Reading a minibinder's interface with Regulator of sigma D

The target is Regulator of sigma D, a protein from Pseudomonadota.

Target sequence: MMHSTFLSSVKTADRLVQKWLQGSQNLMIALNHLCHLRPFYPENQPLVLESLQEFCQTMVDYVSLGHFVVYEHIVNVIELCQPSQTDIPKDLLKQLLQSTAEALDFNDKYQTNPDLKTLDKDLSSLAEHIAQRLEWEGWLLEIYRSAKAWRYLPAKTA

Starting design, a 66-residue minibinder: MIEELLDVDPSKFSEEEWKSYRERATRAILFLMKILRDVDDPEEKNELIKIKVRLLRNYLKRLMKR

Modelled complex:
Amino acid sequence: MMHSTFLSSVKTADRLVQKWLQGSQNLMIALNHLCHLRPFYPENQPLVLESLQEFCQTMVDYVSLGHFVVYEHIVNVIELCQPSQTDIPKDLLKQLLQSTAEALDFNDKYQTNPDLKTLDKDLSSLAEHIAQRLEWEGWLLEIYRSAKAWRYLPAKTA
Amino acid sequence: MIEELLDVDPSKFSEEEWKSYRERATRAILFLMKILRDVDDPEEKNELIKIKVRLLRNYLKRLMKR
Repeated sequence: MMHSTFLSSVKTADRLVQKWLQGSQNLMIALNHLCHLRPFYPENQPLVLESLQEFCQTMVDYVSLGHFVVYEHIVNVIELCQPSQTDIPKDLLKQLLQSTAEALDFNDKYQTNPDLKTLDKDLSSLAEHIAQRLEWEGWLLEIYRSAKAWRYLPAKTA
Repeated sequence: MIEELLDVDPSKFSEEEWKSYRERATRAILFLMKILRDVDDPEEKNELIKIKVRLLRNYLKRLMKR
């Protein structure tokens, strides 16, 4: 009953975490690919625009997967394992919301009539924001894994 | 219909309205992610990305509310 429901929730969250981690790898690959097109010369413009569109699409999908699907399942498991300790995950989620707004602002600026003269500076700033976001996501994931481990601590045998 | 999900303000929903919207918006965003992978035309791709962003920004209006 409750134990069976808990195991199902953990199984679902674990599967979503795997998809989420693959998404973060894909995000970093797309970011690095775009960054390697520097300097952004006019003769490279078609390739840069193509890579920029692919990066923006990947970034929007990544943040959407988090907010629509992954974060809810992670927090649910944390609450089931440690119901009195949810303040830190909620604070992390607020940081992720602000980070998402910044990502969407970048997407909006570079989706229609992108100005490649500003791209180098804006991309560097965004890369720093993404690194910070991945750190917050890493903390959320660590909290998730720690909460599960407390539930399944083995009896001491050694 | 995705357009129905864009012309609302989820921050003003009751908990029951939010539950229904959340399920529908989640299905919509996943569908958009899937079909966008098969779109080759850059202009069509941009329009679909704009729809995804509008849906996400609408969804976030509720999440930012305490």

The site is mostly helical. It includes the target's hydrophobic V60, F68, L97 and L104, polar Q53, Q57, H67 and Q111, and acidic D61, E72, D105 and D108. The binder meets it with two helices.

Every structure and outcome here comes from computational prediction, with nothing measured in an assay. Each variant is made from the best design so far, the incumbent, and compared with it. Residues belong to the binder unless assigned to the target.

Does K45N/L56Y improve predicted binding over the starting design?

Result: No, it declines sharply. Originally, K45 lies against target Q53 and forms a salt bridge with target E54, while L56 nestles among target S64, F68 and L104. The variant cannot be placed reliably. Lost charge or crowding by tyrosine could be responsible.

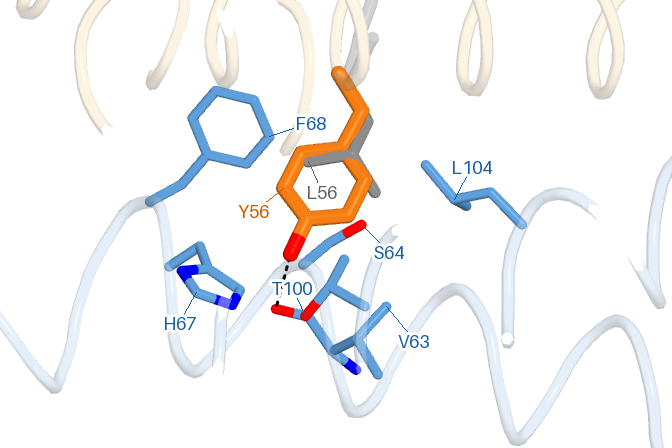
L56Y near target S64, F68 and L104, with the old side chain gray, the new one orange and target residues blue. These views use one predicted model apiece and draw its polar contacts as dashes; the text follows the consensus of the predictions, so the two can differ.

What is N46K likely to do to binding?

Result: Likely next to nothing. N46, on the second helix, hydrogen-bonds to target Q53 and Q111, whereas lysine only grazes the target's Q111 and T112. The salt bridge from K45 also goes, so these polar links seem dispensable here.

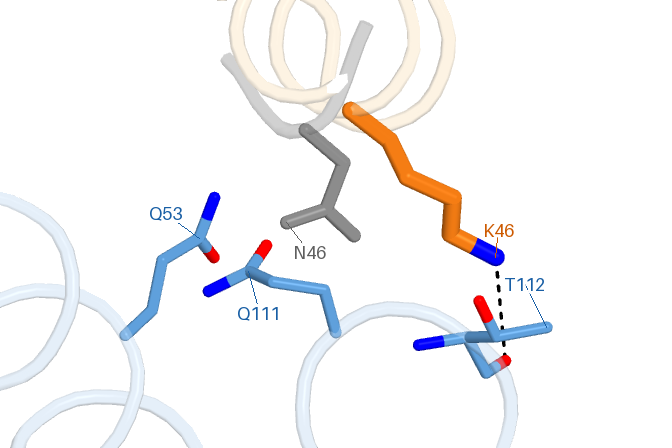
N46K beside target Q53, Q111 and T112.

How does N46H alter the way the binder recognises the target?

Result: Predicted recognition is essentially unchanged. Histidine gives up the bond to target Q53 but rests against, and hydrogen-bonds to, target Q111 and T112. The new arrangement brings no advantage, and the starting design stays.

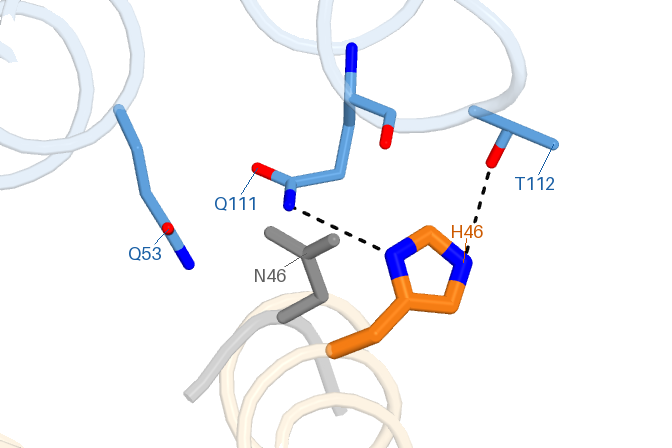
N46H with target Q53, Q111 and T112.

Does I29N bind better than the incumbent in the model?

Result: Yes, binding improves, and this variant becomes the incumbent. On the first helix, asparagine touches target F68 just as isoleucine does. L55 now reaches that ring too, while M33 leaves target S64. The smaller residue may let the helices settle differently around the ring.

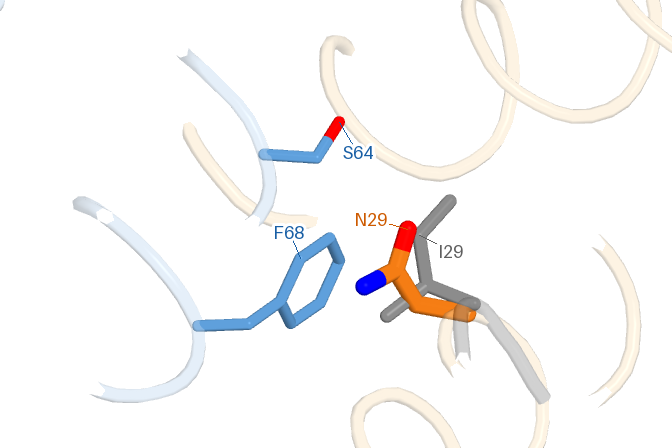
I29N near target S64 and F68.

What should we expect from K50Q/L60F?

Result: Likely much weaker binding. Glutamine loses the hydrogen bond from K50 to target T112, and N46 loses its hydrogen bonds too. Phenylalanine keeps leucine's neighbours, target H67, L97 and T100, but a rigid ring may fit there poorly. Neither mutation can be blamed alone.

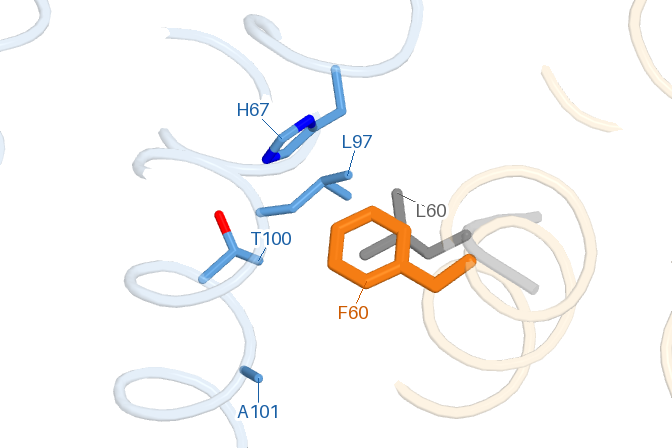
L60F among target H67, L97, T100 and A101.

How does R22A/K45R affect recognition?

Result: Predicted recognition worsens greatly. Alanine removes the salt bridge between R22, on the first helix, and target E72. At 45, arginine keeps the positive charge but only brushes target Q53 and Q57. Either loss could matter.

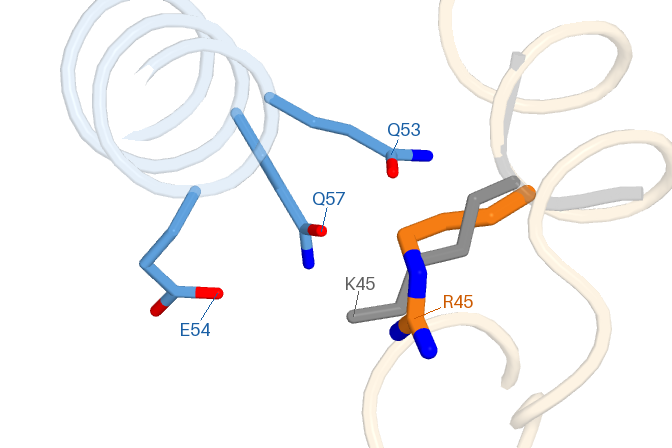
K45R beside target Q53, E54 and Q57.

Is predicted binding stronger with K45S?

Result: No, it falls steeply. Lysine lies along target Q53, whereas the short serine makes no lasting contact, and the binder adopts a different pose. This single mutation suggests that lysine helps position the binder.

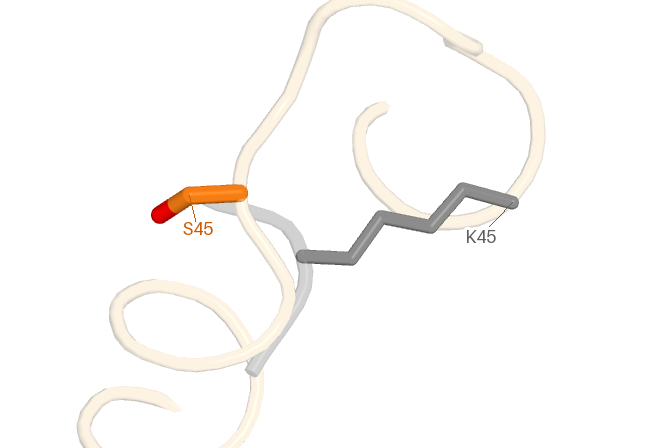
K45S, with the old binder laid onto the new pose and no target residue near enough to draw.

What is A25L/L60A likely to do?

Result: Likely diminish binding greatly. Leucine at 25 presses on target F68, which alanine hardly reaches, but T26 and L55 lose that ring. Alanine at 60 keeps target L97 and gives up target H67 and T100. New contacts from L56 and Y59 do not compensate, perhaps because one spot is crowded and the other underfilled.

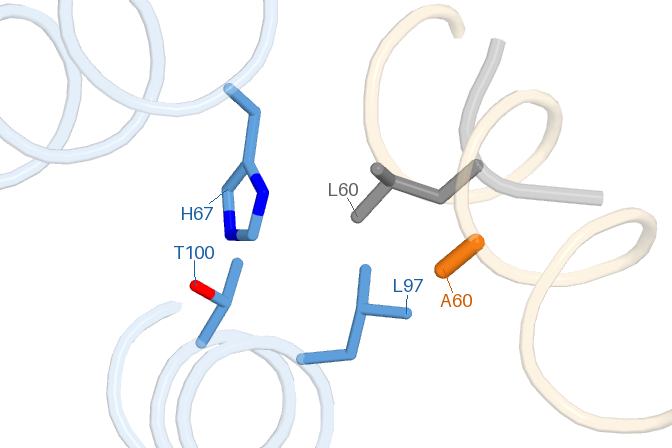
L60A with target H67, L97 and T100.

How does R37H/L55M change recognition?

Result: Predicted recognition worsens. R37 only skims target Q57, and histidine has no lasting contact. Methionine at 55 largely gives up leucine's hold on target F68, which looks the likelier cost, although the pair is not separated.

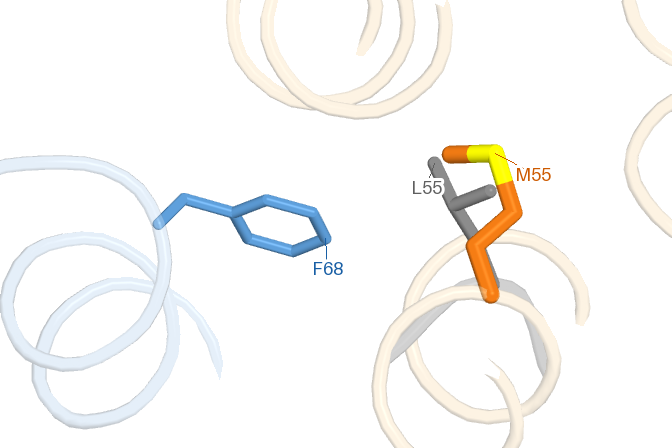
L55M beside target F68.

Does K45Q improve modelled binding?

Result: No, it declines sharply. Glutamine hydrogen-bonds to target Q53 where lysine rests against it, and K50 loses its bond to target T112. A new hydrogen bond apparently cannot replace lysine's reach or charge.

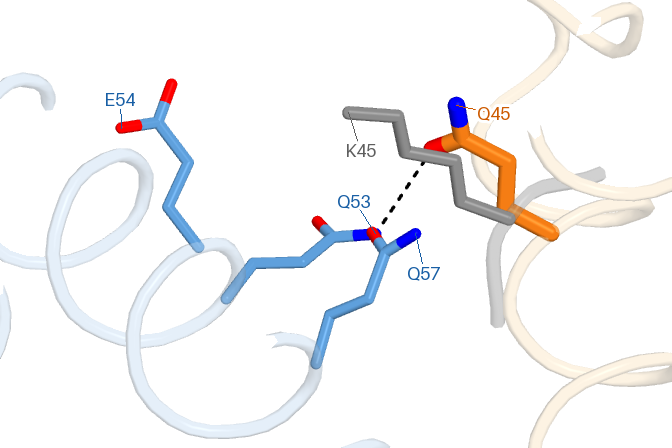
K45Q near target Q53, E54 and Q57.

What is the likely effect of N29G/L55M on binding?

Result: Likely a large loss. Both positions let go of target F68, and R22, L36 and L56 shed contacts as well. Glycine offers the ring no side chain and tends to loosen helices, so it may compound any cost of methionine at 55.

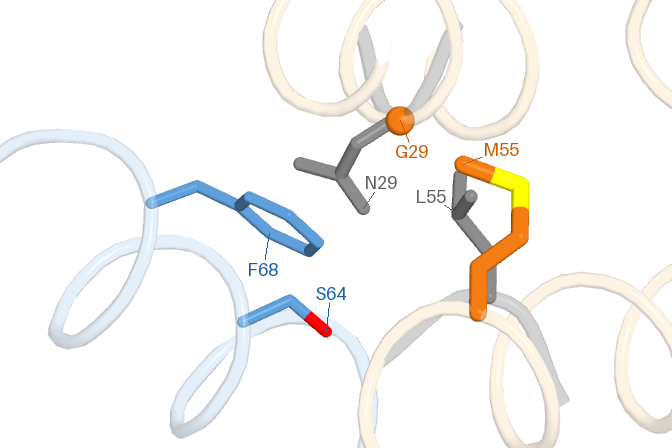
N29G/L55M with target S64 and F68.

How does I49F/Y59L alter recognition?

Result: Predicted recognition is about the same, so the incumbent stays. Phenylalanine keeps isoleucine's contacts with target Q57 and Q111 and extends to target V60 and N107. Leucine at 59 retains target F68 and adds target H67. Meanwhile L36, P42 and K45 lose contacts, which may offset the gains.

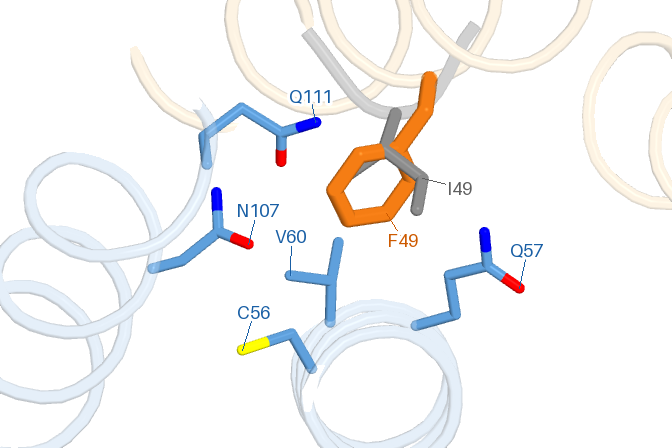
I49F among target Q57, V60, N107 and Q111.

Is A25V/K50V predicted to bind better?

Result: No, far worse. Valine at 50 cannot form lysine's hydrogen bond to target T112. Valine at 25 gains target F68 while T26 and L55 lose it, as happens with leucine there. Extra bulk at 25 may displace those neighbours, though it is never tested alone.

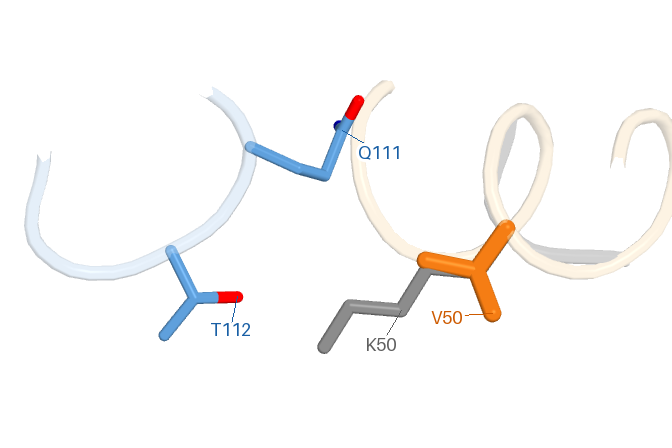
K50V beside target Q111 and T112.

What is N29I/R57I likely to do to binding?

Result: Likely weaken it severely. R57 lies across target L104, hydrogen-bonds to its backbone and forms salt bridges with target D105 and D108. Isoleucine keeps only a faint touch on that leucine and leaves the acids unpartnered. Restoring I29 also undoes an earlier gain, and L55 leaves target F68, so both mutations probably contribute.

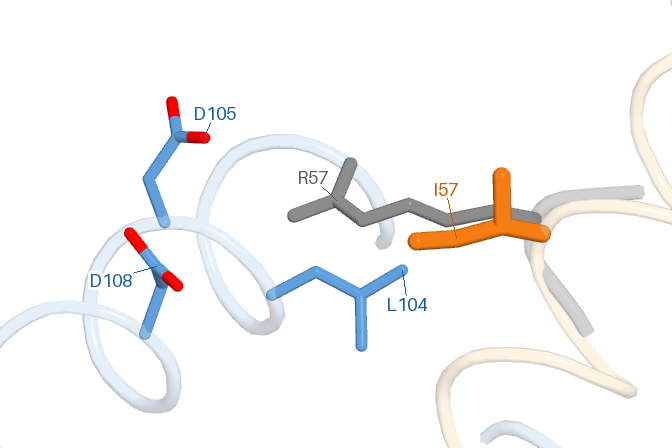
R57I with target L104, D105 and D108.

How does K45A affect the way the binder recognises the target?

Result: Predicted recognition worsens greatly. Alanine scarcely reaches target Q53 and Q57, and T26 loses target F68. Since alanine suits helices well, the cost probably comes from removing lysine's long, charged side chain.

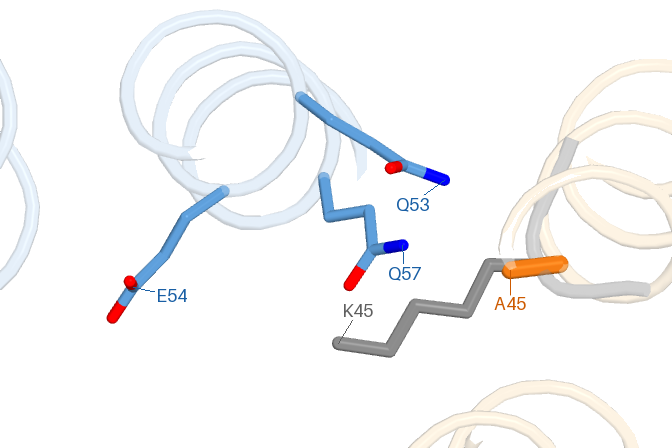
K45A near target Q53, E54 and Q57.

Does N58A/L60M improve on the incumbent's predicted binding?

Result: Yes, it improves, and both mutations are carried forward. Position 58 has no lasting target contact before or after, but alanine may steady the second helix. Methionine at 60 keeps target L97 and T100 and releases target H67, which L63 picks up. Its flexibility may suit this spot, but the credit belongs to the pair.

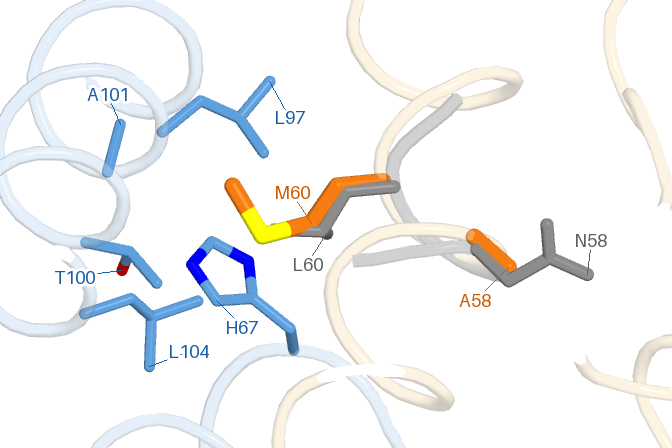
N58A/L60M with target H67, L97, T100 and L104.

What should T26D/V53F do to binding?

Result: Likely diminish it greatly. In the incumbent, T26 touches target F68, and V53 sits against target V60 and L104. The variant has no dependable placement. A charge beside the aromatic ring, or a large ring in valine's place, could each disrupt the fit.

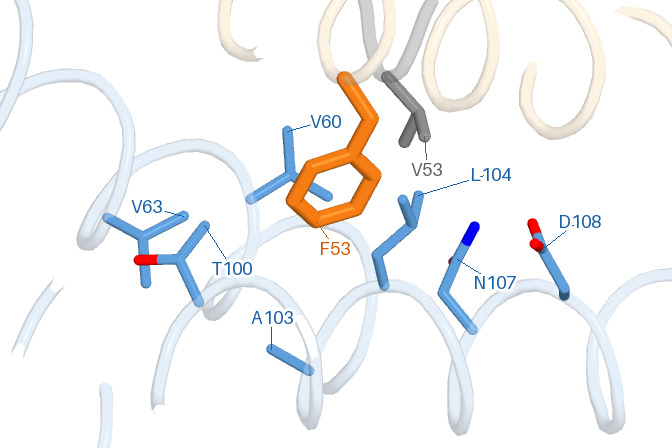
V53F among target V60, T100, L104 and N107.

How does N46K alter recognition in this new background?

Result: Predicted recognition is essentially unchanged. Lysine stays against target Q111 but drops asparagine's hydrogen bonds to that residue's backbone and to target Q53. K45 also slips off that glutamine. Position 46 again appears tolerant.

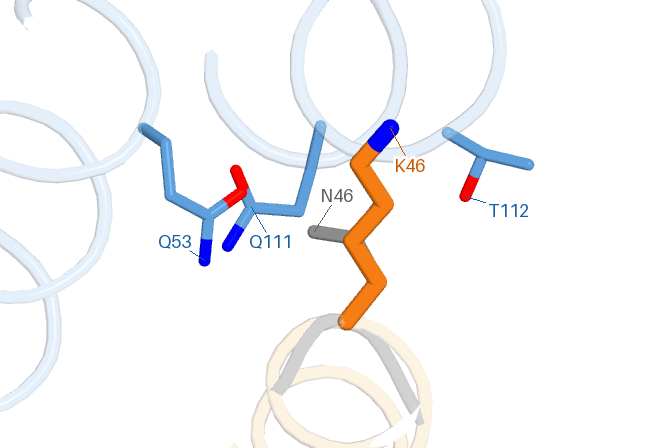
N46K with target Q53, Q111 and T112.

Does N29S/Y59F improve modelled binding?

Result: No, it is on a par, and the incumbent stays. Serine and phenylalanine both keep their predecessors' contact with target F68, and K52 now also leans on target D61. Neither asparagine's amide nor tyrosine's hydroxyl seems essential.

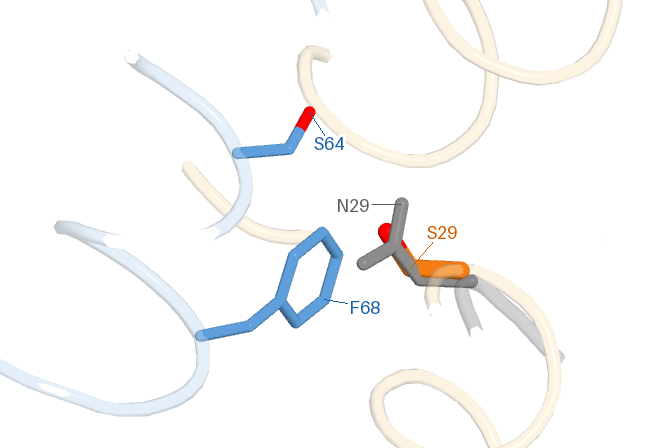
N29S near target S64 and F68.

The best design overall is I29N/N58A/L60M. It has a confidently modelled interface and is predicted to bind far better than the starting design.

Final sequence: MIEELLDVDPSKFSEEEWKSYRERATRANLFLMKILRDVDDPEEKNELIKIKVRLLRAYMKRLMKR

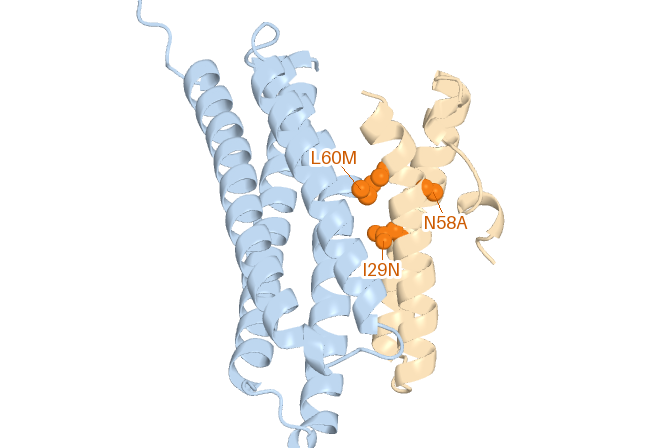
The final complex, with the target pale blue, the binder pale orange and side chains that differ from the start as orange spheres.

So what does this target want? The predictions favor a close fit around target F68, supplied by T26, N29, L55, L56 and Y59. Position 29 does well with a small polar side chain, while 59 accepts leucine or phenylalanine in the pairs tried. Along the second helix, they favor moderate hydrophobic side chains: V53 against target V60 and L104, and M60 and L63 against target L97, with alanine at the non-contacting position 58.

Among charged residues, lysine at 45 has the clearest support. Serine, glutamine and alanine each cost heavily there, although its contacts do not fully explain why. The final model also sets R57 against target D105 and D108, K52 against target D61, and R22 against target E72. Position 46 accepts asparagine, histidine or lysine.

Above all, the predictions argue against replacing K45. More tentatively, since these mutations come in pairs, they disfavor added bulk at 25, 53 or 56, aspartate at 26, glycine at 29, methionine at 55, alanine or phenylalanine at 60, and removing the positive charge at 22, 50 or 57.